One glutamate stands out on this target: among the residues at the binding site, it alone sits in a loop, while the rest line helices. The target is a DUF465 domain-containing protein from Acidobacteriota, and the binder is a nanobody, a single antibody domain that makes contact mainly through three loops, CDR1 to CDR3.

Target sequence: MPSRPSLPTFPSAAGGAACQSVRGGLTDEEVAIAREIRALKEEERALRRALREAERDQRPALQARLAALRAQGLELVARREEARHRRMVLLGHEAP
Starting binder sequence: EVQLVESGGGLVQAGGSLRLSCVASGIDIRGSIMAWYRQPPGNERDWVATIGRRGAGYADSVKGRFTVSRDNAKNTLYLQMNSLEPEDTATYYCWDLNDDIWGQGTLVTVSS

The predicted pose of the binder on its target:
């Protein structure tokens, strides 16, 4: 049940679609989410290594942390799809 | 009572080095699974490094520059940070897996 502490409510940034750029066909938002997914996969790999060599009493906490990372990963994938859709709307390829 | 206390943060020029400390009390850190996270200003907390029984893993953004280690005699976890860059500016937190607790954090500011 460990969870990542979150920041207080983030101030709303002026930075919607008008501030984004496209890099290699992706927006800055999409690039940032992709980097988050990569970092999360790297953390998961480190924890899986730790799990293979963990003492018996450490295993439930490791498994719970891995489950939390997998849930975060599913959320990030959904956010990436939303960001992709926003890009397609800006380009006139999809409806809002 | 389990407590983690981070220290060693400060203002440093780009390219510089700092060593962060996390002193644990109420637990023996030998063999414990512990991690460093950082929270850049205005952003969510990011994973930096994890240390287990036999080794450590690092985020790609810090590999080759940061090293996590332990001093069992002092019950202290360290993060050696070299070749610091402005994007390393953050509050750094030590975390213990089993107790799911964090220290208060130590601020690192890297100026250009």
């Amino acid at each position: 049940m460990p969870s990542r502490p979150s920041l207080p409510t983030f101030p709303s940034a002026a930075g919607g679609a008008a501030c984004q750029s496209v890099r290699g066909g992706l927006t800055d938002e999409e690039v940032a989410i992709a980097r988050e997914i990569r970092a999360l996969k790297e953390e998961e790999r480190a924890l899986r290594r730790a799990l293979r060599e963990a003492e018996r009493d450490q295993r439930p906490a490791l498994q719970a942390r891995l489950a939390a990372l997998r849930a975060q990963g599913l959320e990030l994938v959904a956010r990436r799809e939303e960001a992709r859709h926003r890009r397609m709307v800006l380009l006139g390829h999809e409806a809002p | 009572e389990v407590q983690l206390v981070e220290s060693g943060g400060g203002l440093v020029q780009a390219g510089g080095s700092l060593r962060l400390s996390c002193v644990a009390s109420g637990i023996d850190i030998r063999g414990s699974i512990m991690a460093w996270y950082r929270q850049p200003p205005g952003n969510e907390r990011d994973w930096v490094a994890t240390i287990g029984r036999r080794g450590a893993g690092y985020a790609d953004s810090v590999k080759g520059r940061f090293t996590v280690s332990r001093d069992n005699a002092k019950n202290t976890l360290y993060l050696q940070m070299n070749s610091l860059e402005p994007e390393d500016t953050a509050t750094y937190y030590c975390w213990d897996l089993n107790d799911d607790i964090w220290g208060q954090g130590t601020l690192v500011t890297v100026s250009s």

Residue numbers simply count along each chain. The loop glutamate is the target's Glu55. In the starting model, the binder's Arg53 forms a salt bridge with it, and the neighboring Arg54 does the same with the target's Glu53. Both arginines are in CDR2. Ile33 in CDR1 and Leu97 in CDR3 rest against the target's Leu62, while the framework residues Tyr37, Trp47 and Asp60 hold the stretch from Glu42 to Ala46.

Structures and outcomes alike, whether better, worse or level, are computed estimates, not measurements. Each design below carries two mutations and is compared with the template, meaning the best design so far.

## Design 1: Ile33 to Arg, Arg53 to Tyr

In CDR1, Ile33 to Arg replaces an oily side chain that lies against the target's Gln58 and Leu62. In CDR2, Arg53 to Tyr replaces the partner of Glu55.

The variant's predicted affinity for the target decreases sharply, so the starting design remains the template. The model can't place this complex with confidence, which leaves no new contacts to read. One likely factor is that arginine gives up the oily surface that suits Leu62.

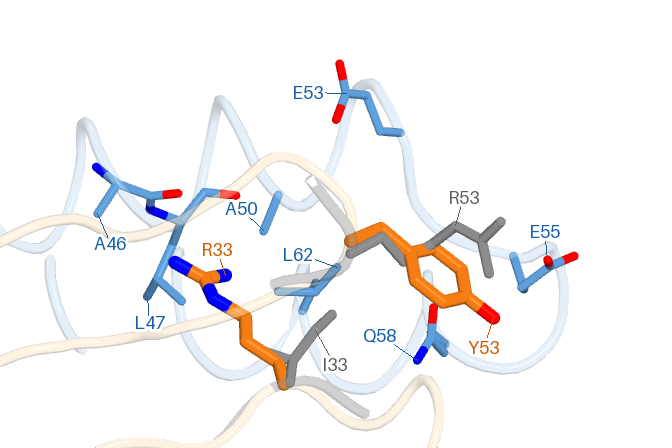
Ile33 to Arg and Arg53 to Tyr on the binder (old side chains gray, new ones orange), with target residues including Glu55, Gln58 and Leu62 in blue. Here and below, any dashes link polar atoms that lie close in one sampled model; the text goes by what most predictions agree on, which may be fewer bonds.

## Design 2: Gly31 to Arg, Asn98 to Gln

Gly31, in CDR1, has no side chain, but its backbone hydrogen-bonds to the target's Gln58. Asn98, in CDR3, only grazes Gln58 and Ala61.

Flagging Gly31 to Arg with Asn98 to Gln: probably much tighter than the template. This design becomes the new template. Arg31 keeps the backbone bond and adds salt bridges to the target's Glu55 and Asp57, while Gln98 now lies against Gln58. Arg54 also gains a backbone hydrogen bond to Glu53. The new positive charge facing two acids probably helps, though the two mutations can't be separated.

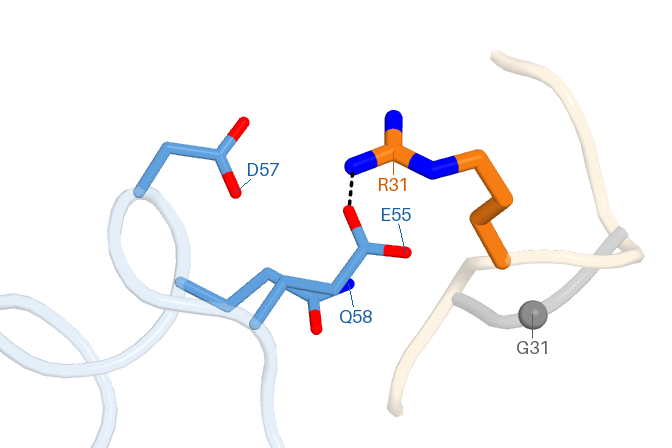
Gly31 to Arg on the binder, with the target's Glu55, Asp57 and Gln58.

## Design 3: Arg54 to Leu, Gln98 to Ser

Arg54, in CDR2, lies against the target's Glu53 and hydrogen-bonds to it through its backbone. Gln98, in CDR3, covers Gln58. Here they become leucine and serine.

The complex formed with this binder is likely far looser than with the template, which stays in place. No reliable pose emerges. Leucine has no positive charge to offer Glu53, a plausible part of the problem.

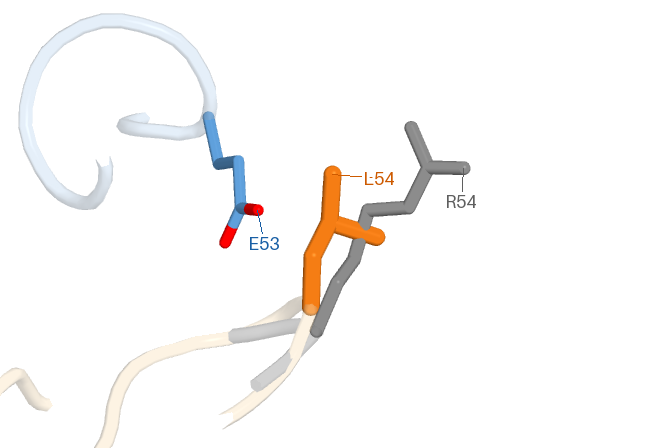
Arg54 to Leu on the binder, beside the target's Glu53.

## Design 4: Arg53 to Lys, Leu97 to Asp

In the template, Arg53 has its salt bridge to Glu55 and a side-chain hydrogen bond to the backbone of Glu53. Lysine keeps the charge on a different group. Leu97, in CDR3, sits on the target's Leu62, and aspartate replaces it.

With these mutations, the association seems to deteriorate badly by prediction, and the template is unchanged. The complex can't be modelled with confidence. A charged aspartate is probably a poor match for oily Leu62.

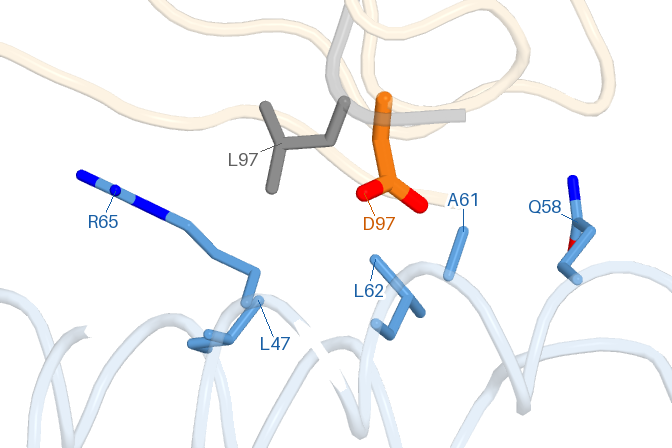
Leu97 to Asp on the binder, with target residues including Ala61, Leu62 and Arg65.

## Design 5: Arg53 to Leu, Leu97 to Tyr

The same two positions change again. Arg53, the partner of Glu55, becomes leucine, and Leu97, resting on Leu62, becomes the larger, aromatic tyrosine.

Standing against the template: predicted to underperform it by a wide margin. The template carries on. Again there is no trustworthy pose. Losing the positive charge opposite Glu55 may contribute, but the pair doesn't show which mutation matters more.

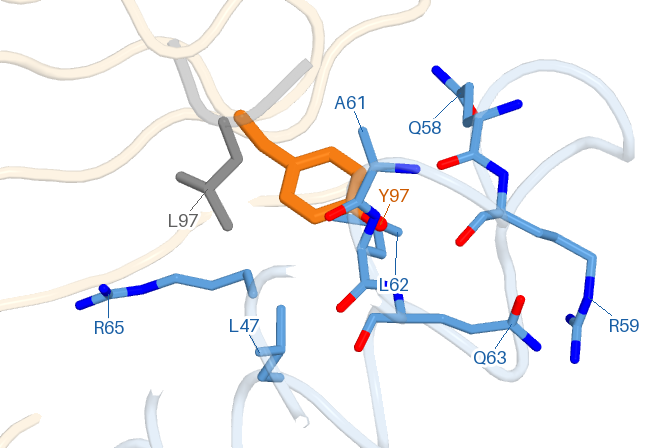
Leu97 to Tyr on the binder, with target residues including Ala61, Leu62 and Arg65.

## Design 6: Arg31 to Ser, Arg53 to Gly

Arg31 bridges to Glu55 and Asp57, and its backbone bonds to Gln58. Arg53 also bridges to Glu55. Serine and glycine take their places.

The predicted effect on target engagement is a large reduction relative to the template, which is kept. The model settles on no dependable arrangement. Two positive charges vanish from the acidic edge of the site at once, which likely weakens the attraction there.

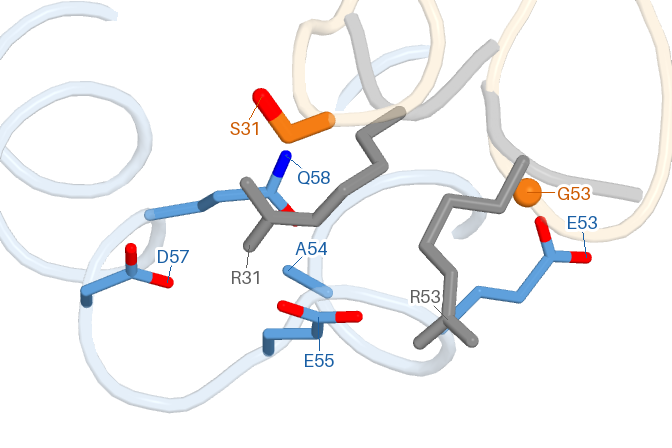
Arg31 to Ser and Arg53 to Gly on the binder, with target residues including Glu53, Glu55 and Asp57.

## Design 7: Arg31 to Tyr, Gly57 to Arg

Arg31 again gives up its place, this time to tyrosine. Gly57, in CDR2, makes only slight contact with the target's Ala46 and Arg49, and it becomes arginine.

The variant's predicted affinity for the target decreases greatly, and the template holds its place. Tyr31 keeps the backbone bond to Gln58 but not the salt bridges. Arg57 lies against Ala46 and Arg49, and Arg54 loses its backbone bond to Glu53. Placing one positive charge beside another, Arg57 near Arg49, is probably unfavorable.

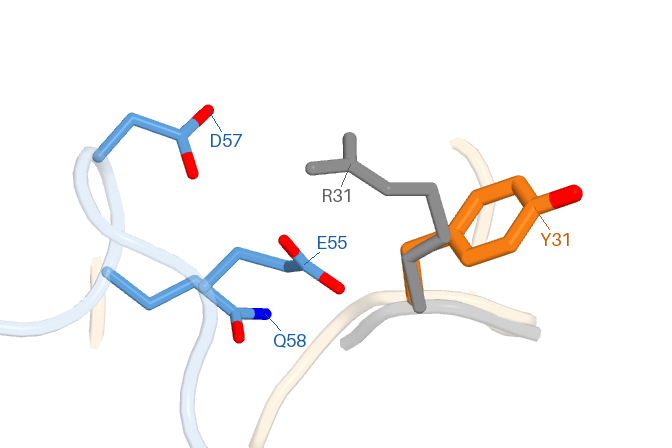
Arg31 to Tyr on the binder, with the target's Glu55, Asp57 and Gln58.

## Design 8: Arg31 to Leu, Arg54 to Met

Both mutations replace an arginine with an uncharged, oily residue: Arg31 faces Glu55 and Asp57, and Arg54 lies against Glu53.

Flagging Arg31 to Leu with Arg54 to Met: probably much looser than the template, which goes forward unaltered. No pose can be trusted here. Oily side chains can't replace the arginines' charge opposite acids, a likely reason for the drop.

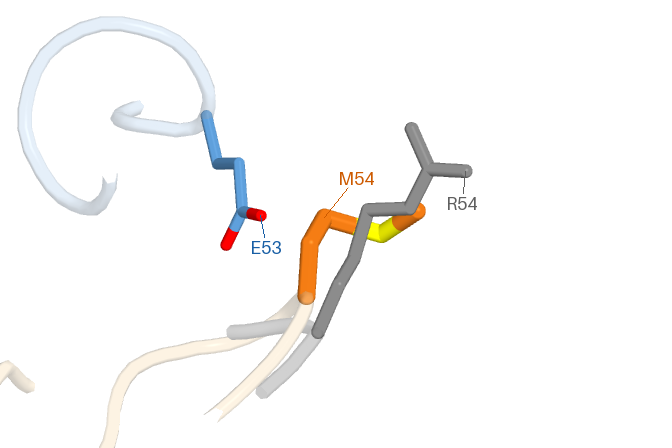
Arg54 to Met on the binder, beside the target's Glu53.

## Design 9: Arg53 to Lys, Ala59 to Asn

Lysine returns at position 53, opposite Glu55. The other mutation is at Ala59, toward the end of CDR2, which only brushes the target's Glu42.

The predicted complex is likely no different in strength from the template's, so the template stays. Lys53 keeps the salt bridge to Glu55, bonds to Glu53 through its backbone and adds a hydrogen bond to Gln58. Asn59 still makes only marginal contact, now with Ala39 and Glu42. The retained positive charge probably explains why little changes.

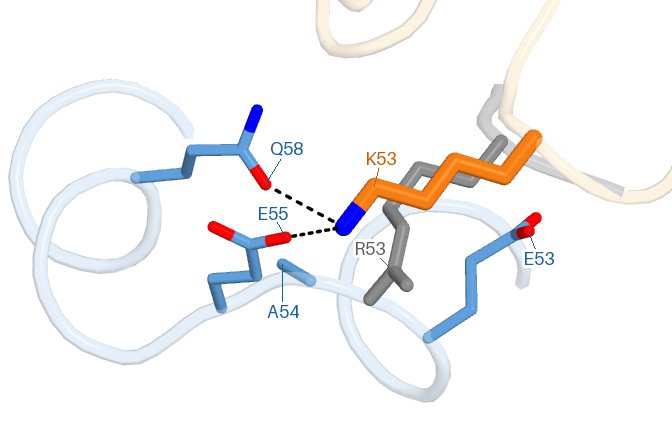
Arg53 to Lys on the binder, with the target's Glu53, Ala54, Glu55 and Gln58.

## Design 10: Arg53 to His, Gly55 to Asn

Arg53, with its bridge to Glu55, becomes histidine. Gly55, also in CDR2, barely meets Glu53 and becomes asparagine.

With these mutations, the association seems to hold at about the template's predicted level, and the template is retained. His53 loses the salt bridge, but it lies against Glu53, bonds to it through its backbone and hydrogen-bonds to Gln58. Asn55 adds a hydrogen bond to Glu53. These polar contacts may make up for the lost bridge.

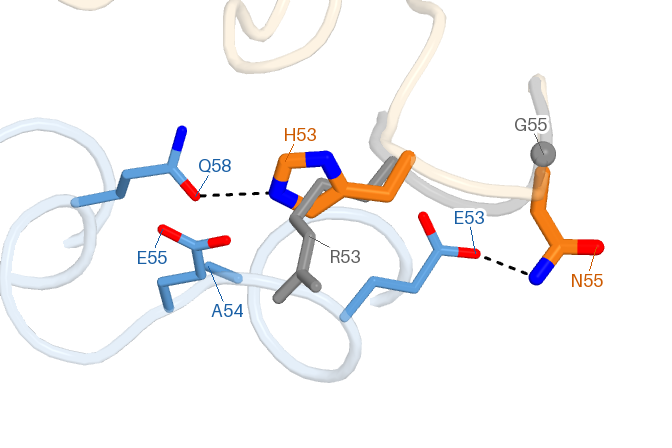
Arg53 to His and Gly55 to Asn on the binder, with the target's Glu53, Ala54, Glu55 and Gln58.

## Design 11: Ile33 to Val, Arg53 to Gly

Ile33, against Leu62, becomes the slightly smaller valine. Arg53 loses its whole side chain, and with it the means to reach Glu55.

Standing against the template: predicted to underperform it plainly. The template survives. Val33 touches Ala50 and Leu62, and Gly53 keeps only a backbone bond to Glu53. Leu97 gains contact with Ala61 and Arg65, but Arg54 no longer lies against Glu53. The missing charge opposite Glu55 probably outweighs the gains.

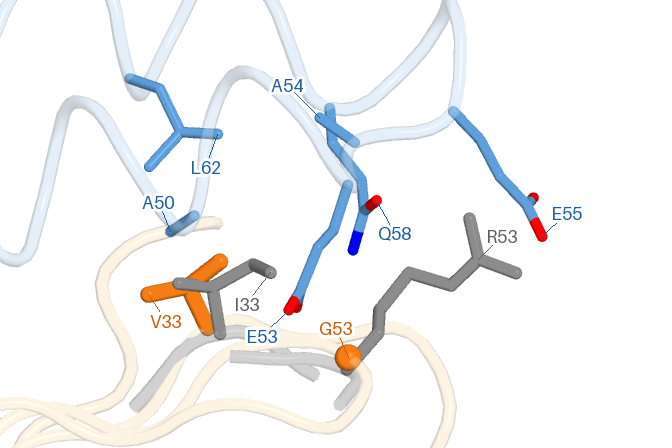
Ile33 to Val and Arg53 to Gly on the binder, with target residues including Glu53, Glu55 and Leu62.

## Design 12: Arg53 to Tyr, Ala59 to Asp

Tyrosine again replaces Arg53, the partner of Glu55. Ala59, which skims Glu42, becomes aspartate.

The predicted effect on target engagement is a large reduction relative to the template, so nothing is carried forward. There is no confident model of the contacts. Aspartate would bring a second negative charge close to Glu42, which likely repels.

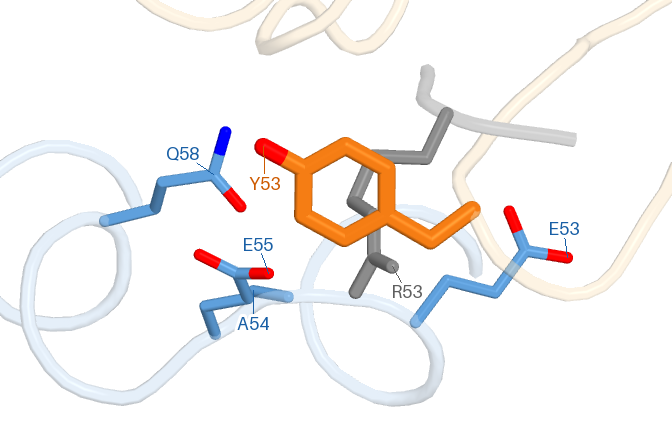
Arg53 to Tyr on the binder, with the target's Glu53, Ala54, Glu55 and Gln58.

## Design 13: Thr50 to Val, Arg54 to Ser

Thr50, at the start of CDR2, makes slight contact with the target's Ala46. Arg54 lies against Glu53 and bonds to it through its backbone.

The variant's predicted affinity for the target decreases plainly, and the template remains. The binder shifts on the target. Val50 only skims Ala46 and Leu47, Ser54 keeps a hydrogen bond to Glu53, and Leu97 gains contact with Ala61 and Arg65. Short, uncharged serine is probably a weaker match for Glu53 than arginine.

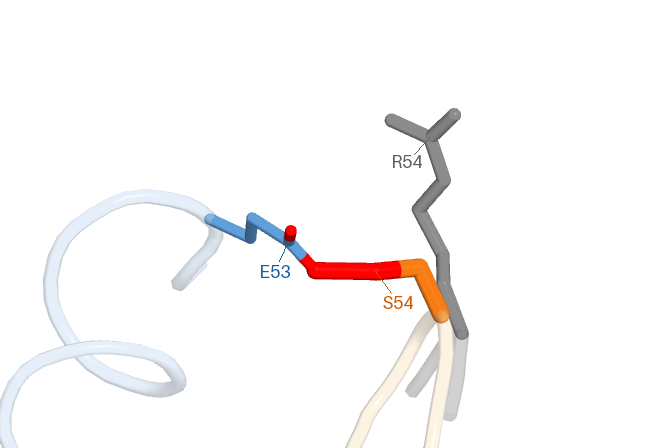
Arg54 to Ser on the binder, beside the target's Glu53.

## Design 14: Arg31 to Tyr, Thr50 to Tyr

Arg31, with its bridges to Glu55 and Asp57, becomes tyrosine, and so does Thr50, near Ala46.

Flagging Arg31 to Tyr with Thr50 to Tyr: probably much looser than the template, which is not replaced. Tyr50 settles on Ala46 and Ala50, but the pose shifts. Arg53 loses its side-chain bond to the backbone of Glu53, and Asp60 loses its backbone bond to Glu42. Tyr31 keeps only the backbone bond to Gln58, so missing charge is again a likely factor.

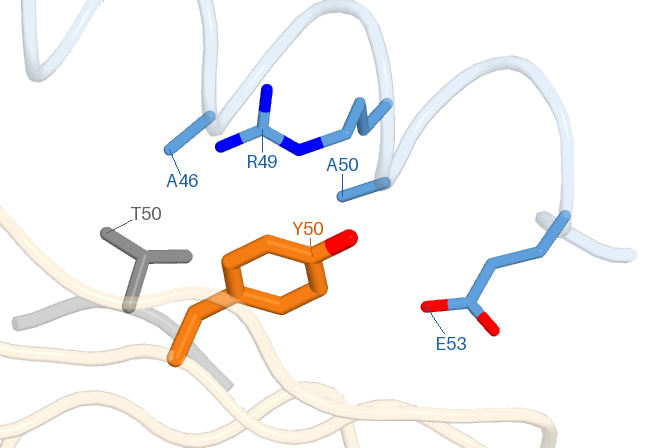
Thr50 to Tyr on the binder, with the target's Ala46, Arg49, Ala50 and Glu53.

## Design 15: Arg54 to Tyr, Gln98 to Lys

Arg54, beside Glu53, becomes tyrosine. Gln98, which covers Gln58, becomes positively charged lysine.

The complex formed with this binder is likely far looser than with the template, which continues. The model finds no convincing pose. Tyrosine, like the other replacements tried here, lacks the positive charge that suits Glu53.

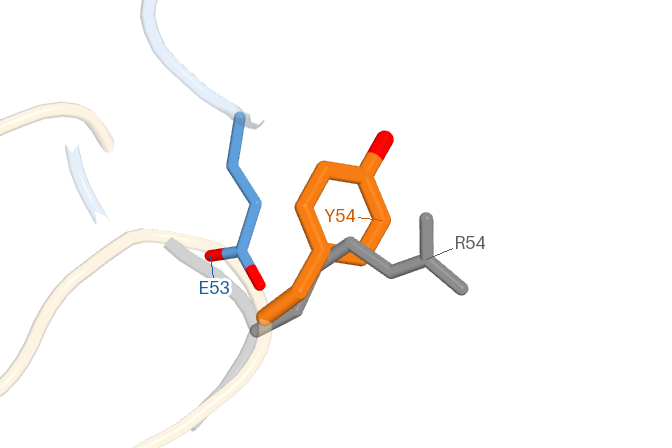
Arg54 to Tyr on the binder, beside the target's Glu53.

## Design 16: Ala59 to Lys, Gln98 to Tyr

Ala59, near Glu42, becomes lysine. Gln98, against Gln58, becomes tyrosine.

With these mutations, the association seems to deteriorate badly by prediction, leaving the template as it was. The pose shifts, and Tyr98 only grazes Asp57 and Gln58. Lys59 makes marginal contact with Ala39 and Glu42. Leu97 picks up Ala61, and Ala56 gains a backbone bond to Arg49. The weaker cover over Gln58 may matter, but the contacts don't fully explain so large a drop.

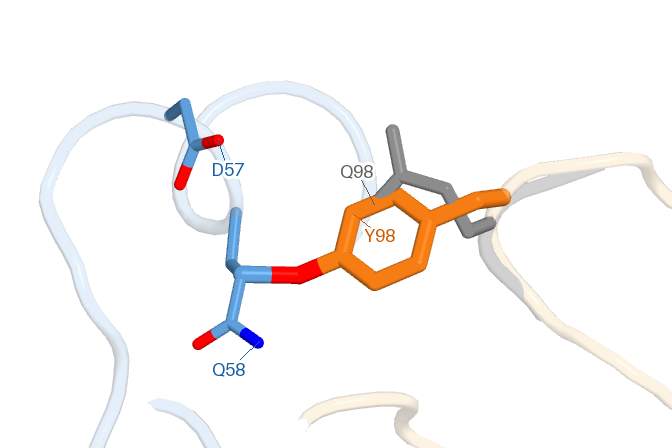
Gln98 to Tyr on the binder, with the target's Asp57 and Gln58.

## Design 17: Ser32 to Asn, Gly52 to Ser

Ser32, in CDR1, has no lasting contact with the target. Gly52, in CDR2, lightly touches Ala50 and Glu53.

Standing against the template: predicted to outperform it plainly. This design is the new template. Asn32 just reaches Gln58, and Ser52 just reaches Ala50. Leu97 now meets Ala61 and Arg65 as well as Leu62, although Arg53 loses its side-chain bond to the backbone of Glu53. The broader contact at Leu97 may help, but the direct contacts of the new residues are too slight to explain the gain.

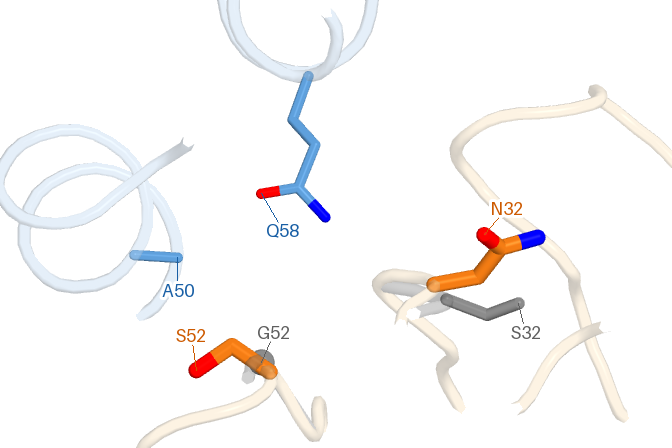
Ser32 to Asn and Gly52 to Ser on the binder, with the target's Ala50 and Gln58.

## Design 18: Ser52 to Gly, Gly55 to His

Ser52, lightly touching Ala50, goes back to glycine. Gly55, which has no lasting contact in this template, becomes histidine.

The predicted effect on target engagement is a plain improvement relative to the template, and this design replaces it. His55 lies against Arg49 and hydrogen-bonds to Glu53, through its backbone among other contacts. Arg53 gains a backbone bond to Glu53 and lies against it, while Arg54 gives up some contact there. A polar side chain where there was none probably helps hold Glu53.

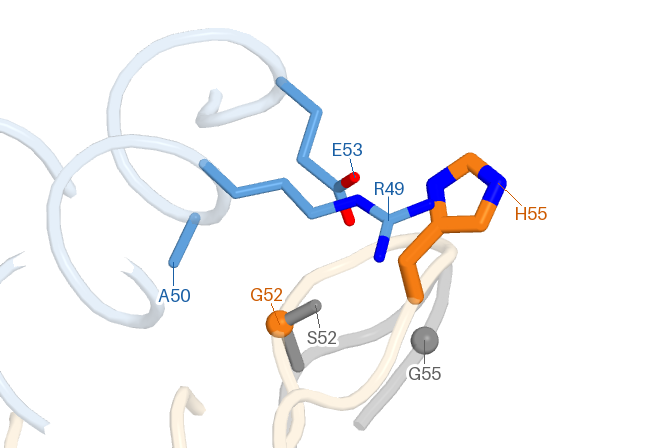
Gly55 to His and Ser52 to Gly on the binder, with the target's Arg49, Ala50 and Glu53.

## Design 19: Thr50 to Met, Leu97 to Asp

Thr50, which lightly touches Ala46 and Leu47, becomes methionine. Leu97, now spread over Ala61, Leu62 and Arg65, becomes aspartate.

The variant's predicted affinity for the target decreases sharply, and the template stands. No confident complex forms in the model. As before, a charged residue probably suits the oily surface of Ala61 and Leu62 poorly.

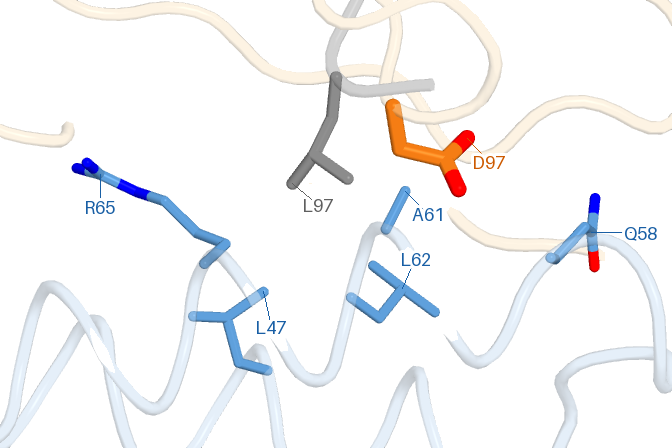
Leu97 to Asp on the binder, with target residues including Ala61, Leu62 and Arg65.

## What this target wants from a binder

The best design overall is the one with His55. It differs from the start at four positions, Arg31, Asn32, His55 and Gln98, and is predicted to bind far more tightly.

Final binder sequence: EVQLVESGGGLVQAGGSLRLSCVASGIDIRRNIMAWYRQPPGNERDWVATIGRRHAGYADSVKGRFTVSRDNAKNTLYLQMNSLEPEDTATYYCWDLQDDIWGQGTLVTVSS

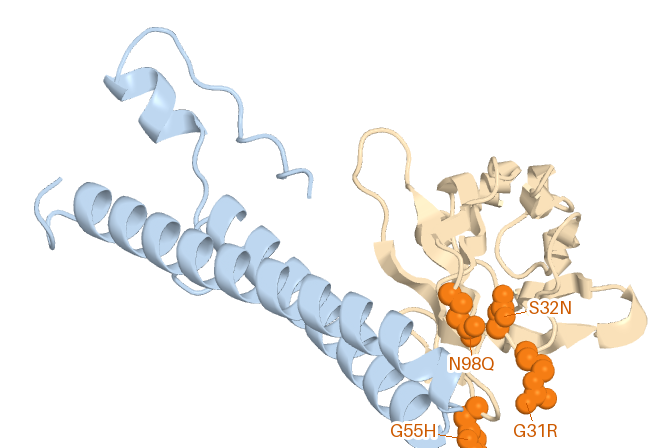
The whole final complex, with the target in pale blue, the binder in pale orange, and the side chains that differ from the start as orange spheres.

No mutation was tested alone, so these lessons are what the predictions favor, not settled rules.

The acidic edge, Glu53 and Glu55, favors positive and polar side chains in CDR1 and CDR2. Arginine at 31 arrived with a large gain, and serine, tyrosine and leucine there all fell in pairs. At 54, every replacement for arginine was uncharged, and every one came with a loss. Position 53 is more forgiving: lysine held level in one pair and histidine in another, while tyrosine, leucine and glycine appeared only in losing designs. At 55, asparagine came out level and histidine better.

The oily patch around Leu62 favors Ile33 and Leu97. Avoid charge there: arginine at 33 and aspartate at 97 both came with large losses. Next to it, Gln58 seems best served by glutamine at 98, since serine, lysine and tyrosine all did worse in their pairs.

At the edges of CDR2, keep new charges away from like charges: arginine at 57 sits near Arg49, and aspartate at 59 near Glu42. Thr50 is best left alone, as valine, tyrosine and methionine each came with a loss. The framework residues Tyr37, Trp47 and Asp60 were never varied. They keep their hold on Glu42, Glu43 and Ala46 in the final model, so preserving them is the cautious choice.